Designing a minibinder against a Streptomyces primase/polymerase domain protein

The target was a Streptomyces protein annotated as containing a bifunctional DNA primase/polymerase N-terminal domain, and the sequence used may represent just one domain. The site combined largely hydrophobic strands with neighbouring helices and loops bearing several arginines and histidines.

Target sequence: MADTTSPRPGEESSAREQDADHAAIRDWLTQAHPALRRPEWARHGVTILPLGIRFDALRIPAPRVHTAVGSSDTATVDVALRAQLHGPVVRDTRTDCYYVLVAPGATWDGPGARLTSGTFVAVPRSHHQASPVTWAVPPQHRDDLCDPADLAALLALAVES

Starting binder, 63 residues: SIKEVAKYYVDILIEDYGFTKKEAVKLIKKGLEDQPDIFLTIIEQTDDGSAEDFYKEVEKLDN

Folding the sequences together gives this model.
């Protein structure tokens, strides 16, 4: 089975993309949390972070996101969210929701809830780990955050009934 | 270990966010009470602890 373990163009490209994603995720995490640069903590697959200081999170029920996108297929949803939100989004299958990471103090009048001071969000350290908490859209640079207006636009296109 | 995880998150709040130790402990305890599922995610990454053990270790850090 050496031919299935041999690099193929798609696998080689995917591996390099995963390395770039991990680097971007690491930069985003450590820019906000220098203590995470310590090598003894590199094995934690998910980290919890306080909200209200460096960012807030808009927690949106997964059905609303899936309706807005027109699909519940993870790969399809991720592509759509990247294209429309332009910032980091965490998916949590345990609580069936998405967390859209935004600047602290953002207002939110849409569905779901704005999570801020006194609360936390769980974020994964890598893009493709087996976990109920995963990046739907990983951060692309160290200061990457979503604009709530982009989320509002996405959800308005999915007006139910 | 669960002790190391508790210290890690208290240290993040102190070192990276500027909370006092007392403030950091209070915030984590409230978070565990209000958002247990999020905290269970990190607790499950240890081989040796429960949420109760995590809470107790956080309390020990409150001088």

All the structures and binding outcomes described here came from computational prediction, and none was measured. Each candidate carried one or more binder mutations and was compared with the baseline, the best design up to that point.

1. Gln45His had a neutral predicted effect and was not kept. In binder helix 3, the glutamine had rested against target His44 and Val46 and hydrogen-bonded to the backbone of Gly45 and Val46. Histidine made no lasting contact, which suggested that these interactions contributed little.

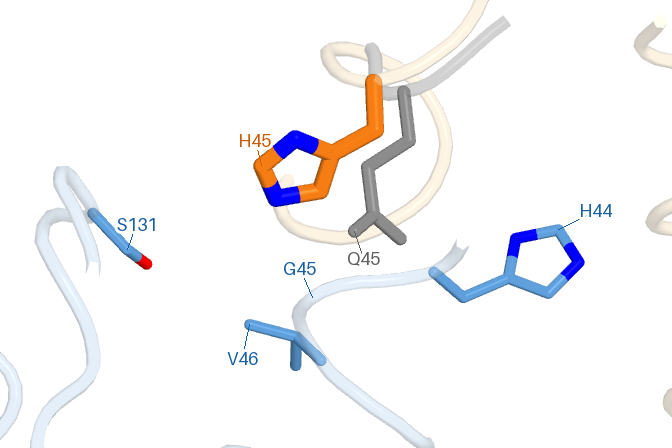
Gln45His near target His44, Gly45 and Val46, with the old side chain gray, the new one orange and target residues blue. Throughout, dashed lines are the polar contacts of just the one model drawn; the discussion ignores those that don't recur across predictions.

2. For Ile38Asn, the predicted effect was negative. This helix 3 isoleucine had nestled against target Ile48, Val121 and Ala122, whereas asparagine offered only a hydrogen bond to the Phe120 backbone. That was probably poor compensation for the hydrophobic packing, and isoleucine stayed.

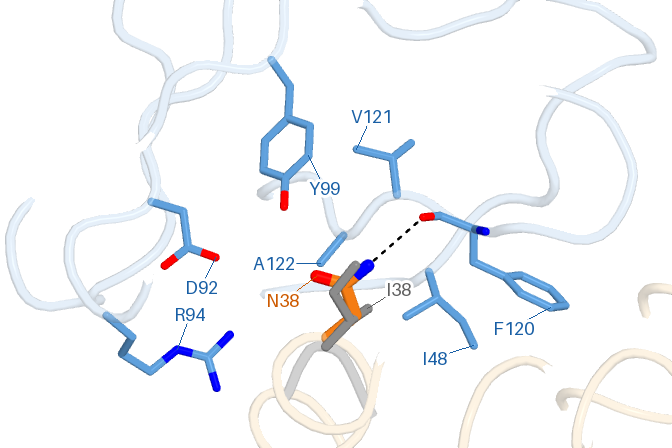
Ile38Asn among target Ile48, Phe120, Val121 and Ala122.

3. Leu27Met came out neutral in the prediction, leaving the baseline unchanged. Leucine in helix 2 had lain against target Gly118 and Phe120, while the more flexible methionine only grazed Phe120.

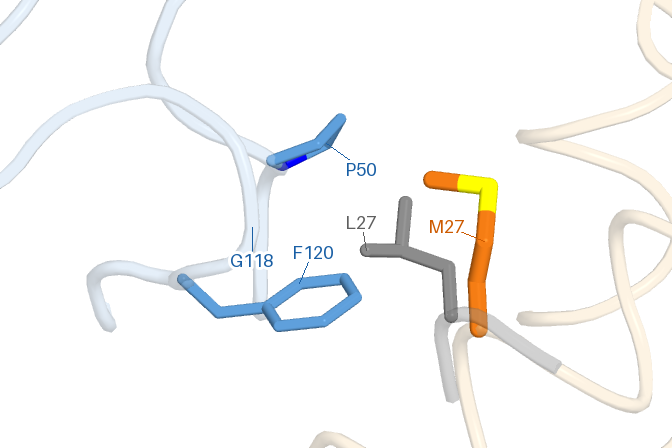
Leu27Met beside target Pro50, Gly118 and Phe120.

4. The predicted effect of Ser1Met was positive, and this candidate became the baseline. Neither residue at the binder's N-terminus touched the target consistently, so the contacts did not explain the gain.

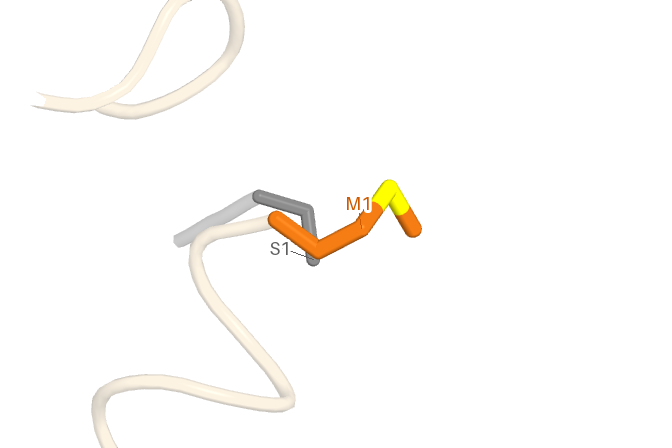
Ser1Met, with no target residue near enough to be drawn.

5. Asp37Glu made no appreciable predicted difference and was set aside. The helix 3 aspartate had touched target Arg94 and Thr95, with its own backbone hydrogen-bonded to Arg94. Glutamate, equally charged but one carbon longer, kept only the Thr95 contact.

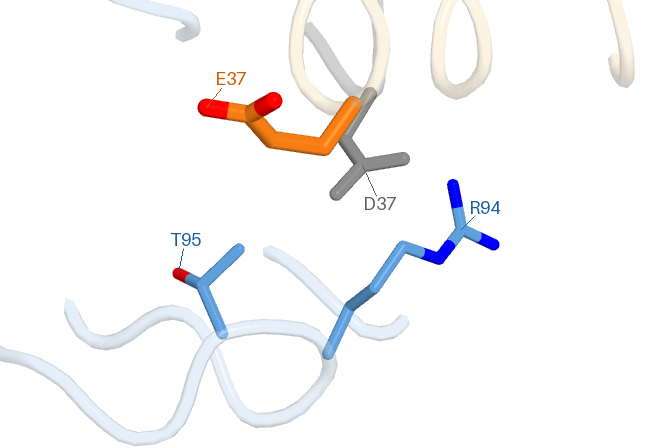
Asp37Glu beside target Arg94 and Thr95.

6. Tyr9Gln had a positive predicted effect and was carried forward. In helix 1, glutamine preserved the packing against target Ile48 and the hydrogen bond to its backbone, but gave up tyrosine's contacts with Thr47. Binder Tyr8 now touched and hydrogen-bonded to that threonine, and binder Glu4 formed a salt bridge with target Arg43. The slimmer side chain may have let the helix settle better, although binder Leu27 lost packing.

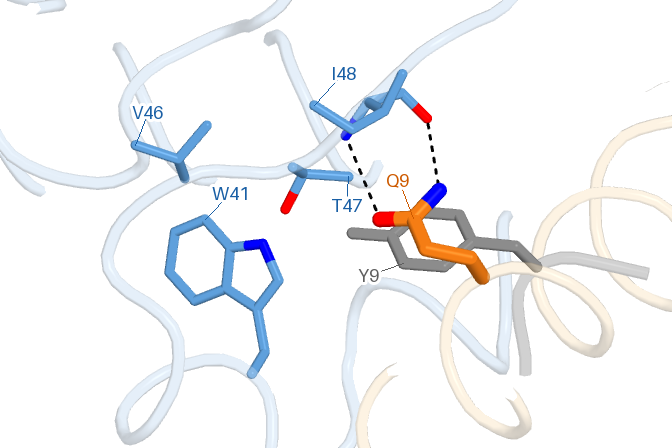
Tyr9Gln near target Trp41, Val46, Thr47 and Ile48.

7. Together, Asp11Ala/Tyr17Phe/Gln35Arg gave a negative predicted effect, and none was retained. Alanine removed a helix 1 salt bridge to target Arg38, while phenylalanine kept tyrosine's packing against target Pro50, Ile53 and Arg54. In a binder loop, arginine exchanged glutamine's contacts with target Thr119 and Phe120 for a hydrogen bond to Tyr99, and came close to the like charge of Arg59. Either electrostatic change could have hurt, but neither was tested alone.

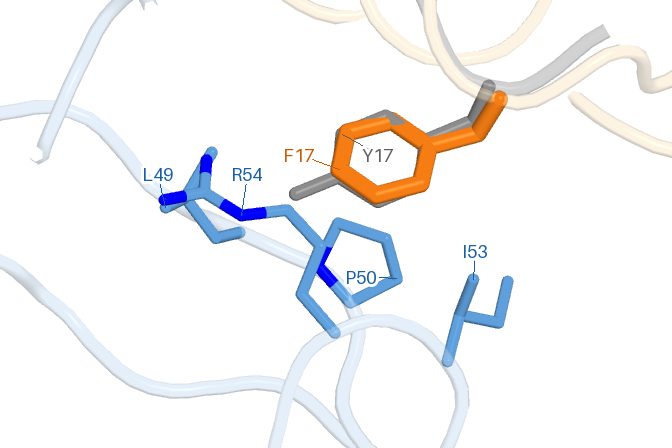
Tyr17Phe beside target Leu49, Pro50, Ile53 and Arg54.

8. For Leu27Met/Asp37Glu/Thr46Ile, the predicted effect was positive, and all three entered the baseline. Methionine lay against target Phe120, which leucine by then only brushed. Glutamate kept the contact with target Thr95, and binder loop position 46 had no stable contact before or after. Elsewhere, binder Tyr8 gained a hydrogen bond to the target Val46 backbone. The first two mutations had been neutral on earlier baselines and the third was never tried alone, so none could take the credit.

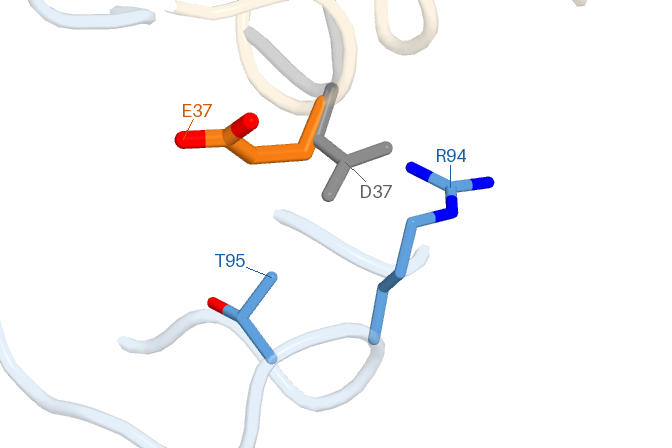
Asp37Glu with target Arg94 and Thr95.

9. Gln9Leu was negative in its predicted effect, so glutamine remained. Leucine still touched target Ile48, but its hydrocarbon side chain could not hydrogen-bond to the backbone there. Next door, binder Tyr8 lost its bonds to target Val46 and Arg125.

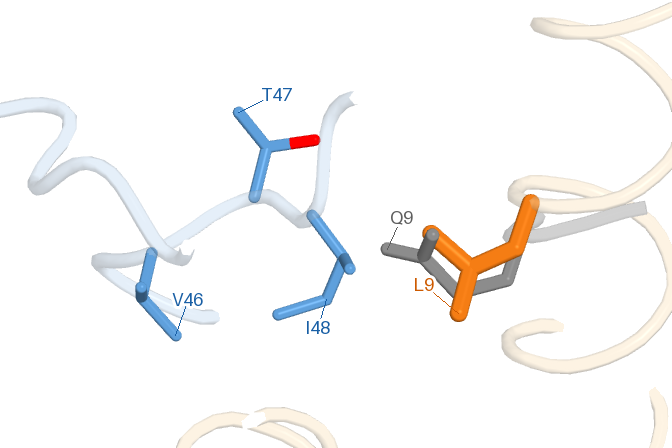
Gln9Leu beside target Val46, Thr47 and Ile48.

10. Phe39Leu had a strongly negative predicted effect and was discarded. From helix 3, the aromatic ring had reached both target Ile48 and Phe120, while leucine held on to neither. Hydrophobic character alone was apparently insufficient without the ring's reach and broad face.

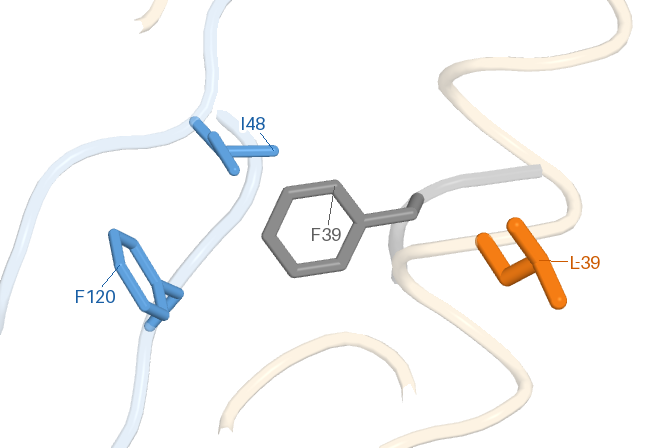
Phe39Leu near target Ile48 and Phe120.

11. With Val5Leu, the predicted effect was negative, and valine stayed. Both side chains merely skimmed target His44 from helix 1, offering no direct explanation. Binder Tyr8 and Gln45 lost hydrogen bonds to the target backbone, so the added bulk may have shifted the binder.

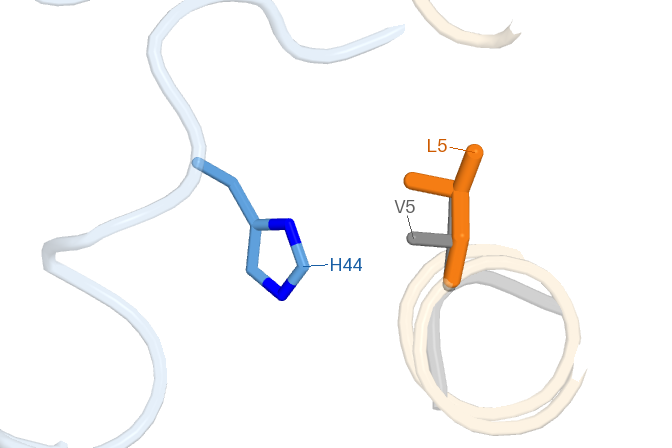
Val5Leu beside target His44.

12. Ile38Gln produced a negative predicted effect and was dropped. Glutamine still touched target Phe120 and Val121 and added hydrogen bonds to Tyr99 and the Ala122 backbone, but it lost Ile48. As with asparagine, new polar bonds seemed unable to replace nonpolar contact on these strands.

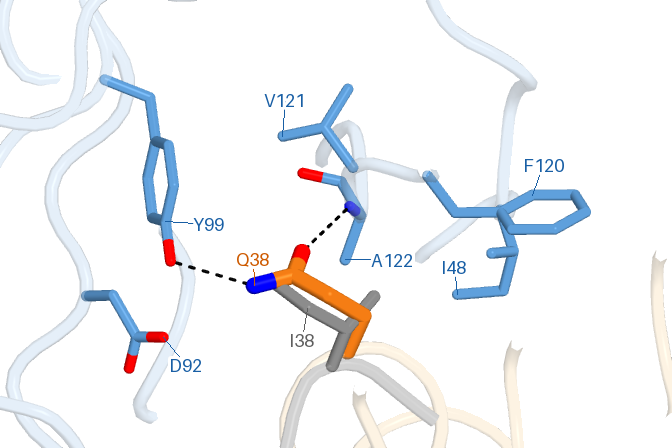
Ile38Gln among target Ile48, Tyr99, Phe120, Val121 and Ala122.

13. The predicted effect of Phe19Tyr was neutral, and the baseline stood. This loop phenylalanine had leaned on target Ile53. Tyrosine touched it only lightly, and the added hydroxyl found no steady partner on the target.

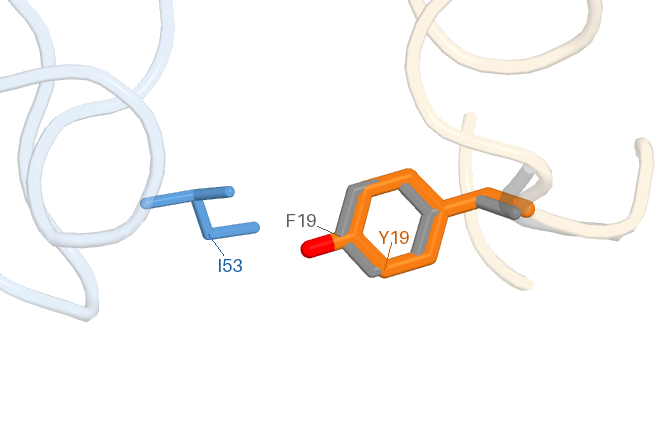
Phe19Tyr beside target Ile53.

14. For Gln9Lys, the predicted effect was strongly negative, and glutamine was retained. Lysine hydrogen-bonded to target Thr47 but gave up both interactions with Ile48, while binder Tyr8 lost its bonds to target Val46, Thr47 and Arg125. The long, charged side chain may have competed with its neighbour for the threonine.

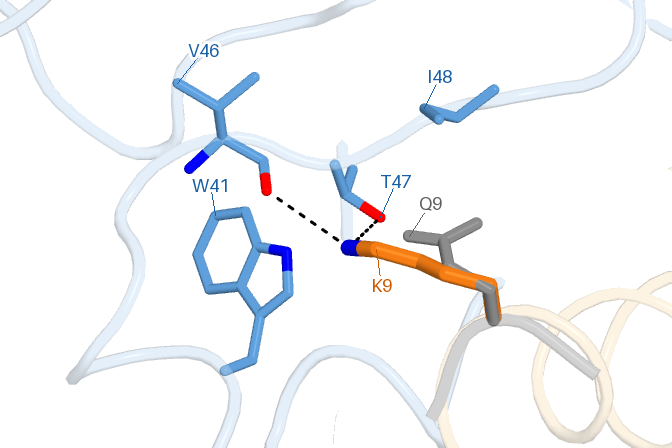
Gln9Lys near target Trp41, Val46, Thr47 and Ile48.

15. Gln9Tyr, a return to the starting residue, had a strongly negative predicted effect and was rejected. Tyrosine kept the hydrogen bond to the target Ile48 backbone, so that bond alone could not explain glutamine's advantage. The ring also pressed against target Thr47, while binder Tyr8 lost its contacts with target His44, Val46 and Thr47, which suggested crowding.

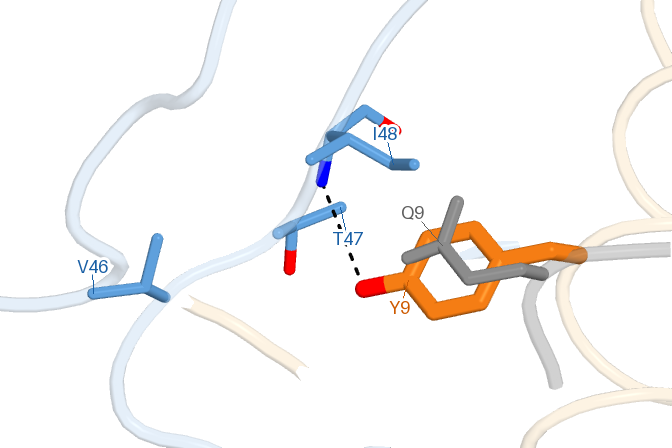
Gln9Tyr beside target Val46, Thr47 and Ile48.

16. Asp16Thr gave a negative predicted effect and was not adopted. The helix 1 aspartate had touched target His33 and Ala35, hydrogen-bonding to the Ala35 backbone and, through its own backbone, to Arg54. Threonine replaced all this with a bond from its backbone to target Gln31. A branched, uncharged side chain probably could not reproduce the carboxylate's fit.

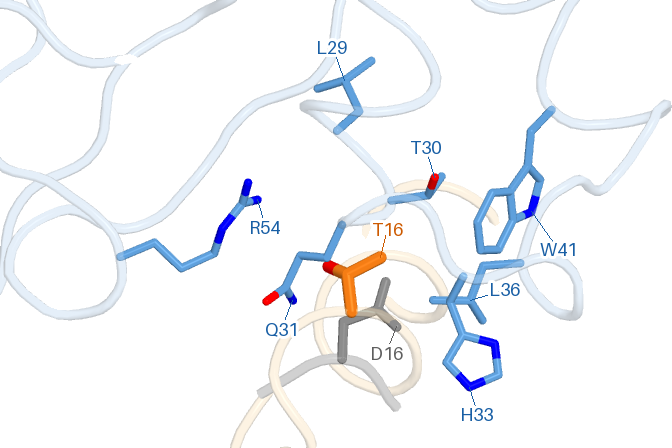
Asp16Thr near target Gln31, His33, Leu36 and Arg54.

17. The predicted effect of Gln9Tyr/Ile38Gln/Phe39Met was strongly negative, and the baseline held. Tyrosine retained the interactions with target Ile48. Glutamine lost that residue while bonding to the target backbone at Phe120 and Ala122, and methionine made no lasting contact. The first two mutations had each been unfavourable alone, so methionine's share was uncertain.

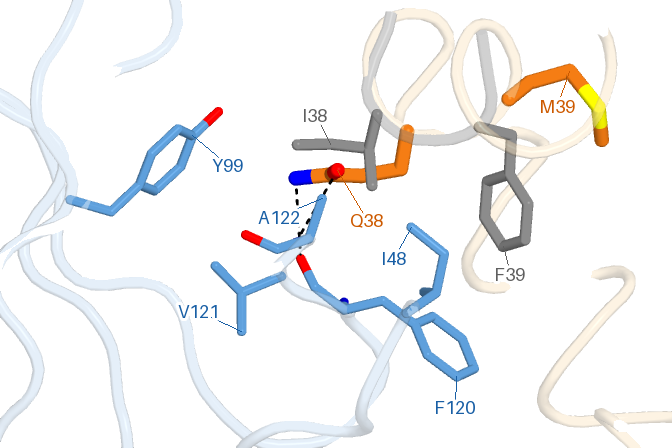
Ile38Gln/Phe39Met among target Ile48, Phe120, Val121 and Ala122.

18. Tyr8Gln had a negative predicted effect, and tyrosine stayed. Its ring had lain against target Leu36, Trp41 and His44, and it had hydrogen-bonded to Thr47, Arg125 and the Val46 backbone. Glutamine kept only the Trp41 contact, suggesting that this helix 1 position benefited from both a broad ring and a polar tip.

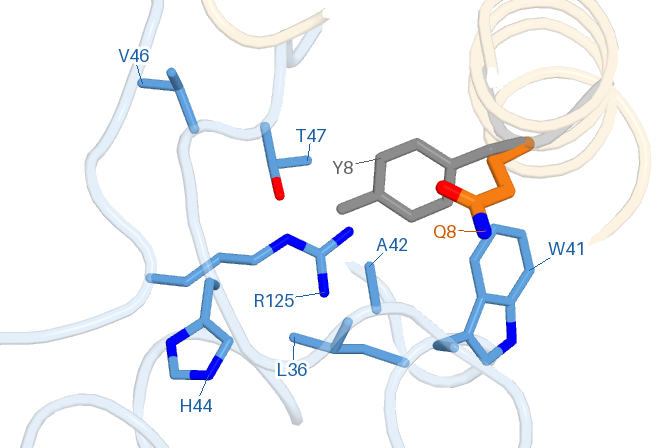
Tyr8Gln among target Leu36, Trp41, His44, Val46, Thr47 and Arg125.

The best design overall was candidate 8, carrying Ser1Met/Tyr9Gln/Leu27Met/Asp37Glu/Thr46Ile. Relative to the start, the combined predicted effect was strongly positive, and the interface was modelled with confidence.

Final sequence: MIKEVAKYQVDILIEDYGFTKKEAVKMIKKGLEDQPEIFLTIIEQIDDGSAEDFYKEVEKLDN

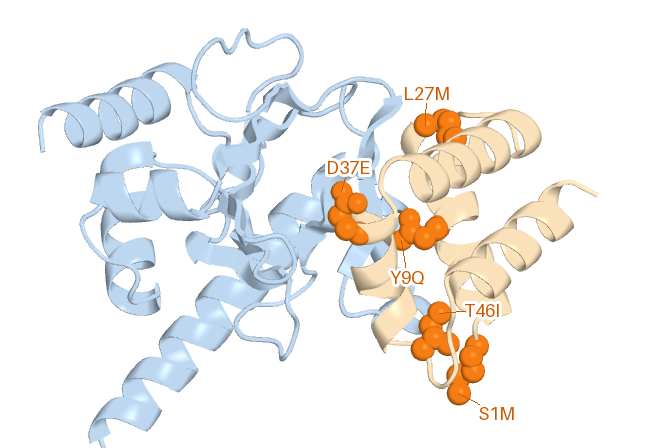
The final complex, with the target pale blue, the binder pale orange and side chains that differ from the start as orange spheres.

In binder helix 1, the predictions favoured Tyr8, spanning target Leu36, Trp41 and the Val46–Thr47 strand, and Asp16, bonding to the target Ala35 backbone. At binder position 9 they preferred glutamine to leucine, lysine or tyrosine, probably because it bonded to the target Ile48 backbone without disturbing its neighbour. In helix 3, they favoured hydrophobic Ile38 and aromatic Phe39 against target Ile48 and Phe120. Binder positions 19, 27, 37 and 45 tolerated the replacements tried.

The predictions argued against polar amides at binder position 38, the loss of a ring at 8 or 39, threonine at 16 and leucine at 5. Overall, they favoured a binder that hydrogen-bonded to the target's exposed backbone while keeping nonpolar side chains against its hydrophobic strands.